# Nanobody substitutions against a PIN-family toxin component

The target is a putative toxin-antitoxin system toxin component of the PIN family, from Bacteria; the sequence may be one domain of it.

Target sequence: MPKQKPSKVIIDTNLWISFLIGKELQNLKDLIVTEKIQLISTEQLISELRIVVNRPKLQKYFDKEKVTELISLLNIVSEKVKIKKIESICRDPKDDFLLALSKQSKANYLVTGDKDLLEIKIYGRTEIITVKKFIVKIN

Starting nanobody, numbered sequentially along the chain: EVQLVESGGGLVQAGGSLRLFCAASGFTLSGRLVAWLRQAPGKRREWVALIFSDDSPYYADSVKDRFTISRDNAKNTVSLQMNSLKPEDTAIYFCARLDDYLILLWGQGTQVTVSS

Every structure, contact and binding effect described here comes from computation, not from an experiment.

## L33W

The first mutant replaces L33, in CDR1, with tryptophan. It is predicted to bind far more weakly than the starting design, so L33 stays. In the incumbent, L33 rests against E69, S72 and L73 of the target, a patch that is part polar and part greasy. The model cannot place W33 reliably, so there are no new contacts to read. Tryptophan is much larger than leucine, and a lack of room is a possible reason, though only an inference.

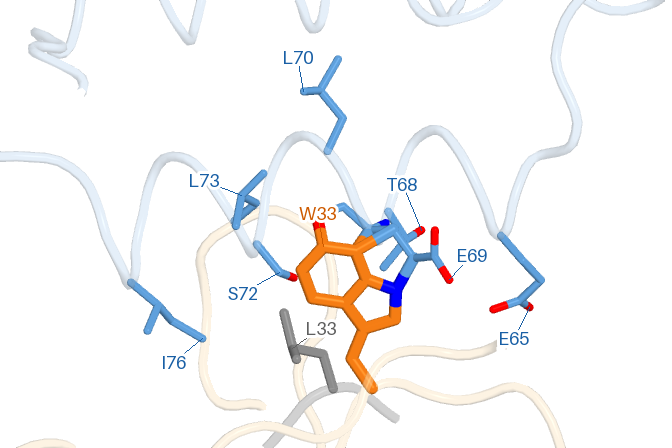
Close-up of L33W, with the old side chain in gray, the new one in orange and target residues E65, T68, E69, L70, S72, L73 and I76 in blue. The close-ups each come from a single predicted structure, whose polar contacts are dashed; the text counts only contacts that most of the models share.

## Y101N

This substitution is in CDR3, where an aromatic residue gives way to a small polar one. The mutant comes out far ahead in the prediction and becomes the incumbent, so N101 is carried forward. The contacts at the site do not explain so large an effect: Y101 has no steady partner on the target, and N101 only grazes R50. Changes appear elsewhere in the binder. L98 now also reaches I71 and L104 reaches N75, while L50 loses its contact with L73. One inference is that a large aromatic side chain earns little here, and that its removal lets the rest of CDR3 settle better.

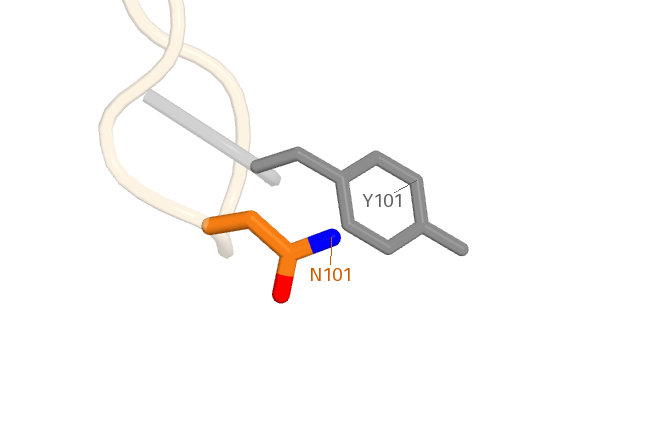
Close-up of Y101N, where no target residue is close enough to be drawn.

## L33S

Position 33 changes again, this time to serine, on the design that carries N101. The predicted effect is strongly negative, and the incumbent keeps L33. The leucine still lies against E69, S72 and L73 of the target. S33 has no dependable placement in the model, so its own contacts cannot be described. Serine is small and polar, and it probably cannot replace the hydrophobic surface that leucine offers to L73.

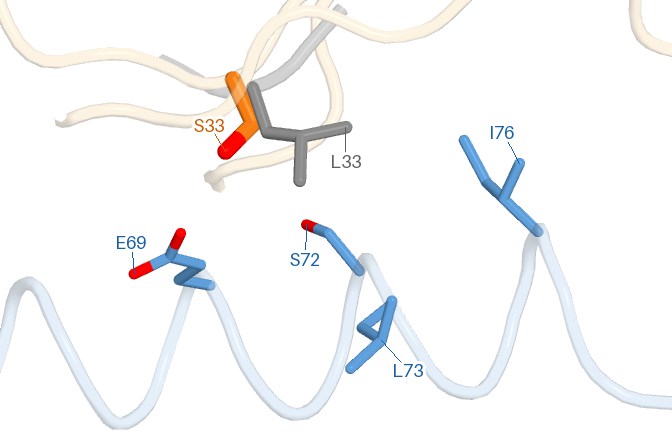
Close-up of L33S, with target residues E69, S72, L73 and I76 drawn.

## F52Y/L102D

This double mutant changes F52 in CDR2 to tyrosine and L102 in CDR3 to aspartate. It scores far below the incumbent in the prediction, and neither substitution is kept. F52 had covered K29, V33 and E69 of the target. L102 had sat against R50 and I71, with its backbone hydrogen-bonded to R50. Neither new side chain is placed with confidence. An acid near R50 might look attractive on charge alone, but aspartate also gives up the greasy surface that faced I71. The pair was tested together, so the loss cannot be assigned to either change.

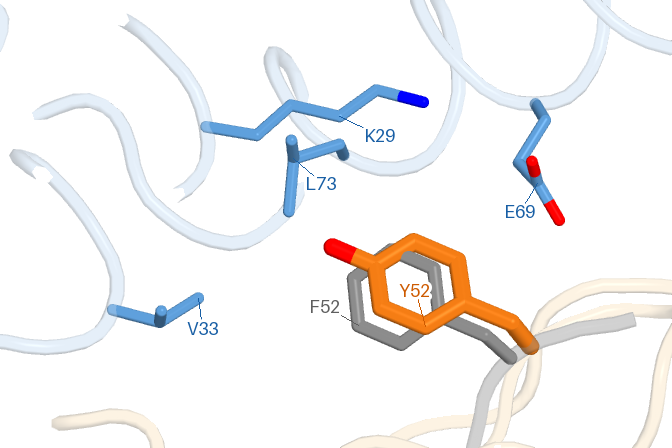
Close-up of F52Y, with target residues K29, V33, E69 and L73 drawn.

## S53N/L104A

Here S53 in CDR2 becomes asparagine and L104 in CDR3 becomes alanine. The mutant is predicted to bind much more weakly, and both original residues remain. S53 makes two hydrogen bonds to the target's E69, one from its backbone and one from its side chain, while L104 lies against N75 and I76. Neither replacement has a trustworthy position in the model. Alanine offers less hydrophobic surface to I76, and asparagine is bulkier than serine; either could contribute, and the data do not separate them.

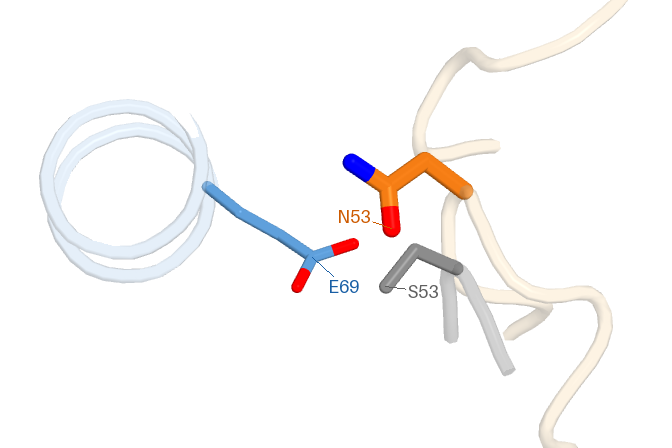
Close-up of S53N, with target residue E69 drawn.

## L102A

In this mutant L102 is changed alone, to alanine. It falls far behind the incumbent in the prediction, so L102 stays. The leucine's contacts with R50 and I71 disappear, as does its backbone hydrogen bond to R50, and A102 makes only slight contact with R50 and N75. The neighbors shift too: L98 loses I71 and L104 loses N75. L50 regains L73 and Y58 gains a hydrogen bond to Q26, but these do not make up the difference. The likely reason is size, since alanine is too short to fill the space leucine held.

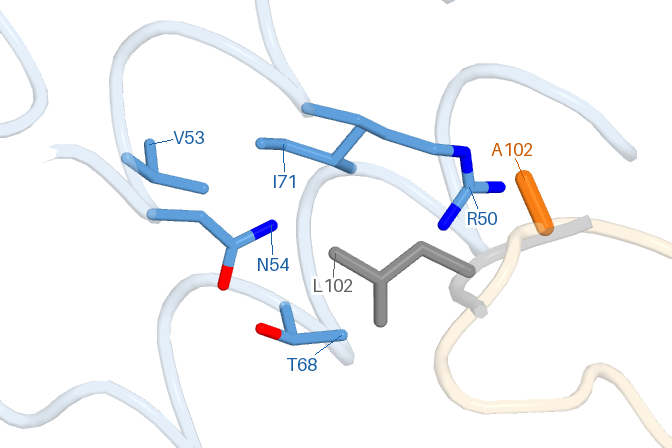
Close-up of L102A, with target residues R50, V53, N54, T68 and I71 drawn.

## L33F/I103R

This mutant pairs phenylalanine at position 33 in CDR1 with arginine at position 103 in CDR3. It comes out ahead in the prediction, by a clear margin, and becomes the incumbent, so F33 and R103 join N101. F33 keeps E69 and S72, exchanges L73 for I76, and adds a backbone hydrogen bond to E65. I103 had only grazed R50; R103 lies along it despite the like charge. W47 also gains I76, while a salt bridge from the binder's R44 to E79 of the target is lost. The broader contact of the F33 ring may well help, but the two substitutions were never separated.

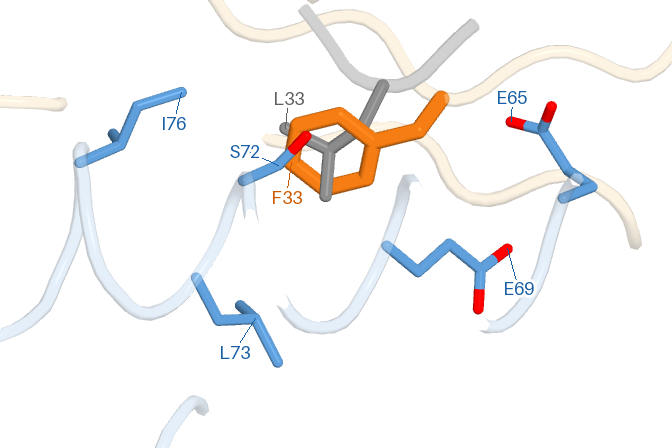
Close-up of L33F, with target residues E65, E69, S72, L73 and I76 drawn.

## A35K/Y58R

Two positive charges are introduced, K35 in CDR1 and R58 in CDR2. The predicted effect is strongly negative, and the incumbent is unchanged. A35 is a small residue lying against I76 of the target. Y58 hydrogen-bonds to D30 and covers V33. Neither lysine nor arginine is placed reliably. A charged chain is a poor match for I76, which is a plausible reason for part of the loss. R58 could in principle attract D30, but the model shows no such contact, and the two effects remain entangled.

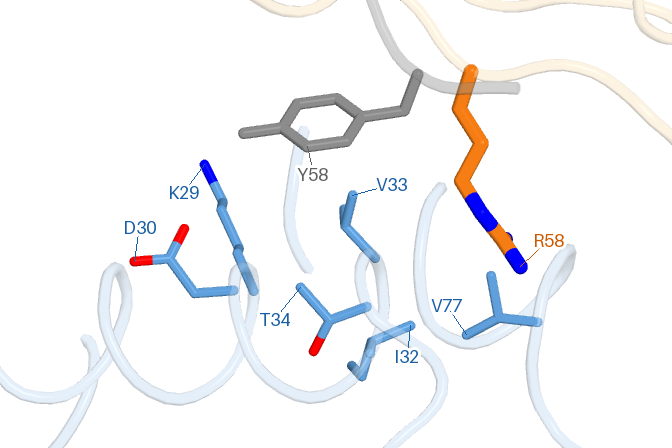
Close-up of Y58R, with target residues K29, D30, I32, V33, T34 and V77 drawn.

## F33I/L50V

Both substitutions trim hydrophobic side chains, F33 to isoleucine and L50 in CDR2 to valine. The mutant scores far below the incumbent in the prediction and is not kept. I33 holds on to E69 and S72 but loses I76 and the backbone hydrogen bond to E65. L50 had covered V33 and V77, whereas V50 only brushes I76 and V77. Nearby, L37 loses I76 and S53 loses both hydrogen bonds to E69. A new salt bridge from the binder's K64 to E35 does not compensate. Less hydrophobic bulk is the probable theme, with the blame shared between two positions.

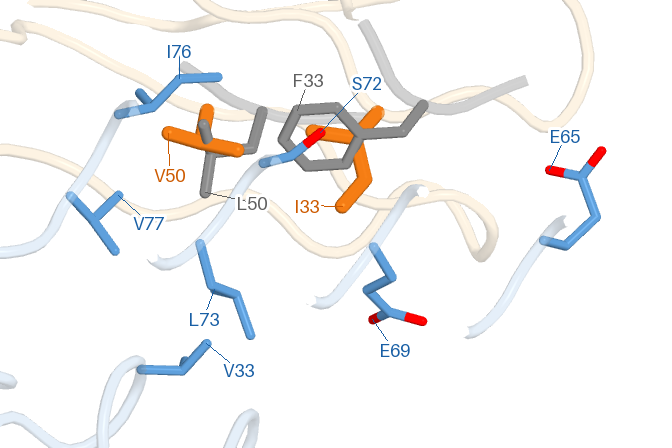
Close-up of F33I and L50V, with target residues V33, E65, E69, S72, L73, I76 and V77 drawn.

## F33Y

Tyrosine at position 33 differs from the incumbent's phenylalanine by one hydroxyl group. Even so, the mutant is predicted to bind far more weakly, and F33 stays. Y33 gains a hydrogen bond to S72 of the target and touches T68, but it gives up E69, I76 and the backbone hydrogen bond to E65. F52 also loses L73. It seems that the added polar group draws the ring into a less favorable set of contacts, and one new hydrogen bond is not enough to pay for that.

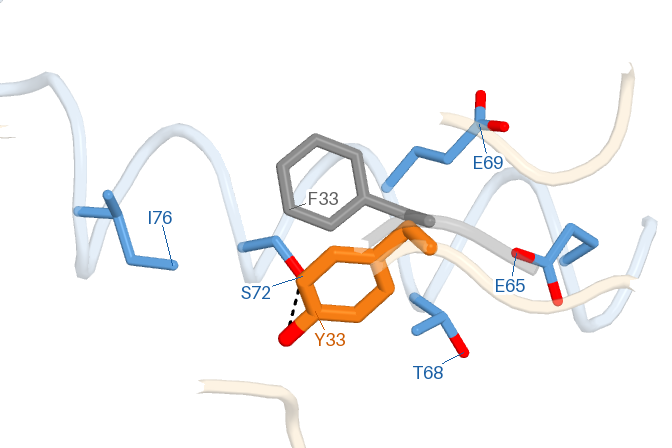
Close-up of F33Y, with target residues E65, T68, E69, S72 and I76 drawn.

## R32H/L102V

R32 in CDR1 becomes histidine and L102 in CDR3 becomes valine. This mutant lands far behind the incumbent in the prediction, so both originals are retained. R32 forms a salt bridge with E65 of the target; H32 makes no steady contact at all. V102 keeps the backbone hydrogen bond to R50 and the contact with I71, but no longer covers the R50 side chain. F52 loses L73 as well. Losing an opposite-charge pair is a reasonable explanation, though the shorter side chain at 102 may also contribute.

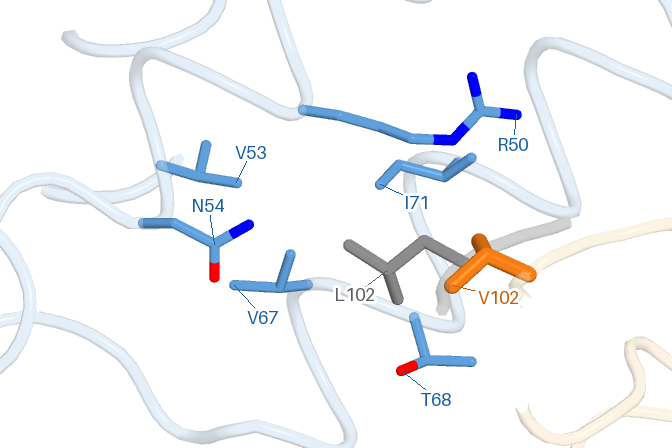
Close-up of L102V, with target residues R50, V53, N54, V67, T68 and I71 drawn.

## F52Y/L104I

Here tyrosine at 52 is combined with isoleucine at 104. The predicted effect is strongly negative, and the incumbent keeps F52 and L104. F52 spans K29, V33, E69 and L73 of the target, while Y52 retains only K29 and E69, the two charged partners. I104 keeps I76 and even adds N75, so its contact list does not point to a fault. The lost hydrophobic contacts at 52 are the more visible change, but the pairing prevents a firm assignment.

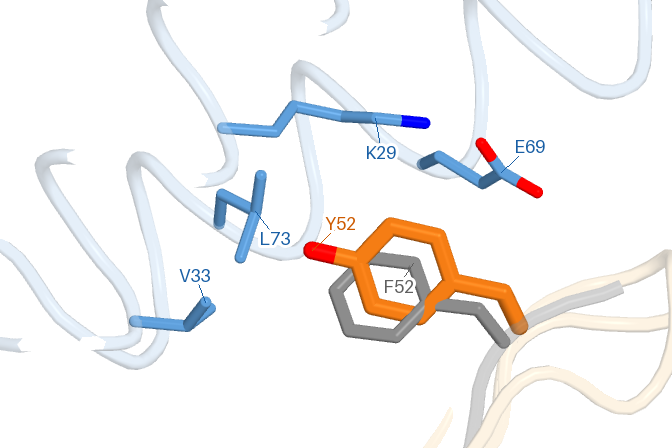
Close-up of F52Y, with target residues K29, V33, E69 and L73 drawn.

## L98N

L98, in CDR3, is replaced by asparagine. The mutant comes out behind in the prediction, clearly but not drastically, and L98 remains. The leucine touches T68, I71 and S72 of the target. N98 keeps I71 and S72, loses T68, and gains hydrogen bonds to S72 and N75. On paper that looks like a fair trade. The prediction suggests that the hydrophobic surface facing I71 is worth more than the added polar contacts.

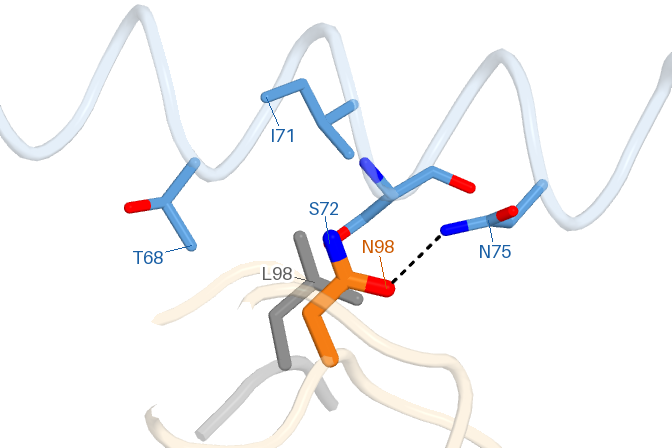
Close-up of L98N, with target residues T68, I71, S72 and N75 drawn.

## F52Y/S53R

Neighboring CDR2 residues change together, F52 to tyrosine and S53 to arginine. The mutant is predicted to bind more weakly, and the incumbent stands. Y52 again keeps K29 and E69 but not V33 or L73. R53 still lies against E65, yet both of S53's hydrogen bonds to E69 are gone. F33 picks up L73, while W47 loses I76. Arginine beside acidic E65 and E69 sounds promising, but the model reports no salt bridge, and the lost contacts probably outweigh any general attraction.

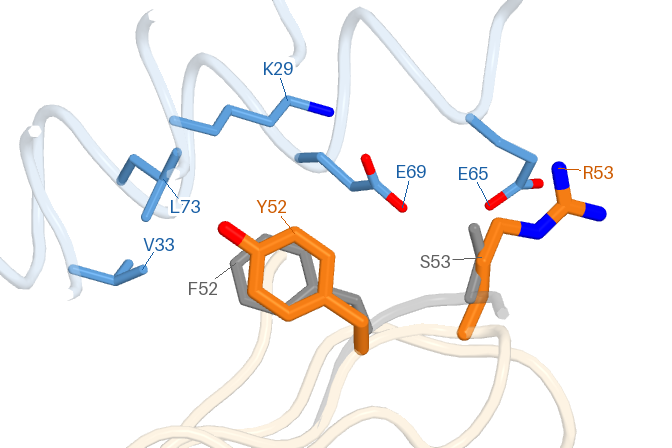
Close-up of F52Y and S53R, with target residues K29, V33, E65, E69 and L73 drawn.

## F52P

Proline replaces F52 with no other change. It scores below the incumbent in the prediction, so F52 stays. Of the four target residues the phenylalanine covered, P52 lightly meets only E69. S53 next door loses both hydrogen bonds to E69. F33 gains L73, and Y58 gains K29 and a hydrogen bond to Q26, which offsets the loss only in part. Proline is smaller and has no aromatic ring, so lost surface is the likely cause.

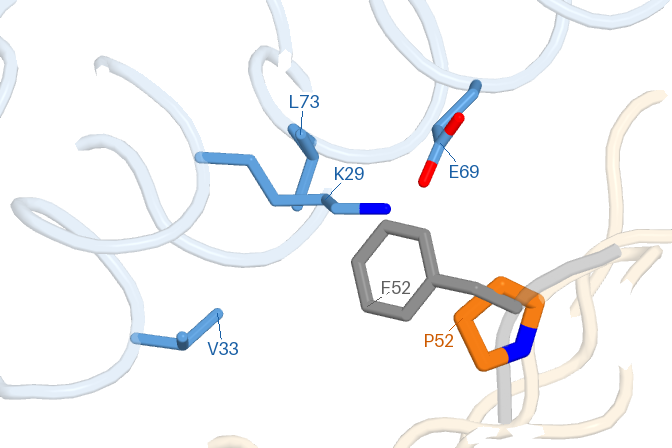
Close-up of F52P, with target residues K29, V33, E69 and L73 drawn.

## F52L

Leucine at 52 keeps the hydrophobic character but not the ring. The predicted effect is negative, and the substitution is dropped. L52 contacts E69 but no longer reaches K29, V33 or L73. F33 and L50 both move onto L73, so that residue stays covered by other parts of the binder. The shortfall therefore probably lies more in the lost reach to K29 and V33 than at L73.

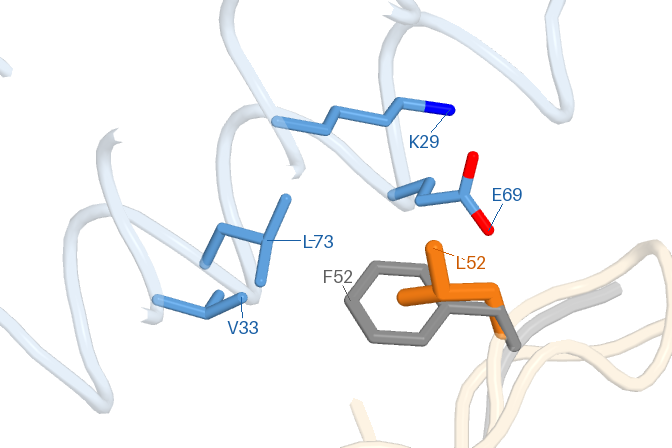
Close-up of F52L, with target residues K29, V33, E69 and L73 drawn.

## Y58M/L98Q

This mutant changes Y58 to methionine and L98 to glutamine. It is predicted to bind more weakly than the incumbent, and neither change is carried forward. M58 touches K29, D30 and V33 but loses the hydrogen bond to D30. Q98 keeps all three of leucine's contacts and adds hydrogen bonds to S72, including one to its backbone. Elsewhere F33 gains L73 and L102 gains T68, while R103 loses R50. Most contacts survive or increase, so they do not explain the result well.

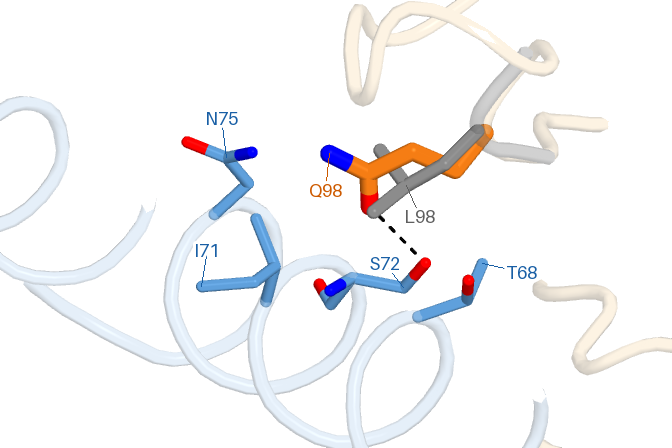
Close-up of L98Q, with target residues T68, I71, S72 and N75 drawn.

## F52M

Methionine is a long, flexible hydrophobic substitute for F52. The mutant falls behind the incumbent in the prediction, and F52 is retained. M52 preserves K29, E69 and L73 and loses only V33. F33 gains L73, Y58 gains a contact with D30, and D61 gains one with E35. So modest a loss of contact accounts for the outcome only partly; the missing aromatic ring may matter too.

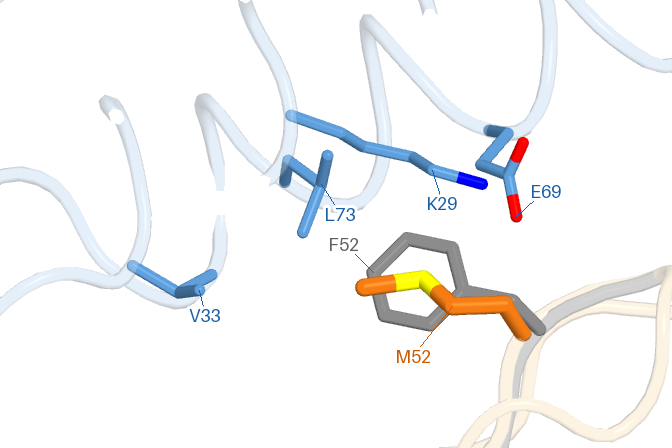
Close-up of F52M, with target residues K29, V33, E69 and L73 drawn.

## The resulting design

The best design carries L33F, Y101N and I103R, and is predicted to bind far more tightly than the start. Its modelled interface is held with moderate confidence.

Final nanobody: EVQLVESGGGLVQAGGSLRLFCAASGFTLSGRFVAWLRQAPGKRREWVALIFSDDSPYYADSVKDRFTISRDNAKNTVSLQMNSLKPEDTAIYFCARLDDNLRLLWGQGTQVTVSS

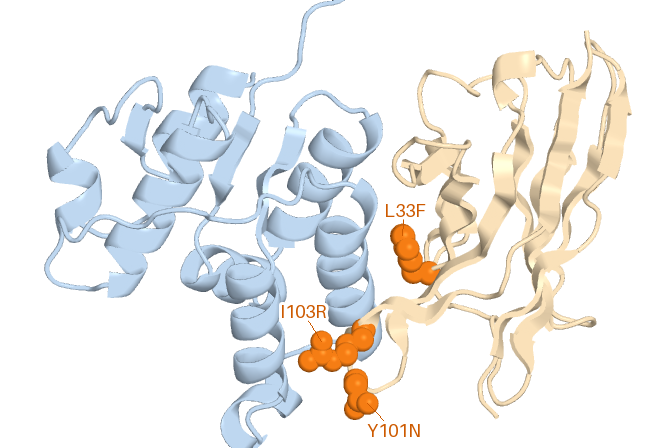
The whole final complex, with the target in pale blue, the binder in pale orange and the side chains that differ from the start as orange spheres.

## What this target wants from a binder

The predictions favor a hydrophobic core ringed by a few well-placed polar contacts. Position 52 wants phenylalanine: proline, leucine and methionine each lose ground alone, tyrosine does so in company, and every replacement whose contacts could be read loses V33. Position 33 also favors phenylalanine, which meets E69, S72 and I76, although its gain arrived together with I103R. Tryptophan, serine and tyrosine all fare much worse there, as does isoleucine alongside L50V.

In CDR3, L102 should stay a leucine; alanine alone is costly, and aspartate and valine fail in combinations. L98 is better hydrophobic than asparagine, even when hydrogen bonds are gained. L104, L50 and A35 face hydrophobic target residues, and changes there appear only in losing pairs, so keeping them is the cautious choice. The same caution covers Y58, S53 with its hydrogen bonds to E69, and R32 with its salt bridge to E65. Position 101 favors asparagine over tyrosine, for reasons the contacts leave open.

What to avoid, on these predictions, is trimming the hydrophobic side chains, or trading them for polar ones in the hope that a new hydrogen bond will pay for the lost surface. A charge that looks complementary on paper is no safe bet either: D102 near R50 and R53 near E65 both appear in mutants that fall behind.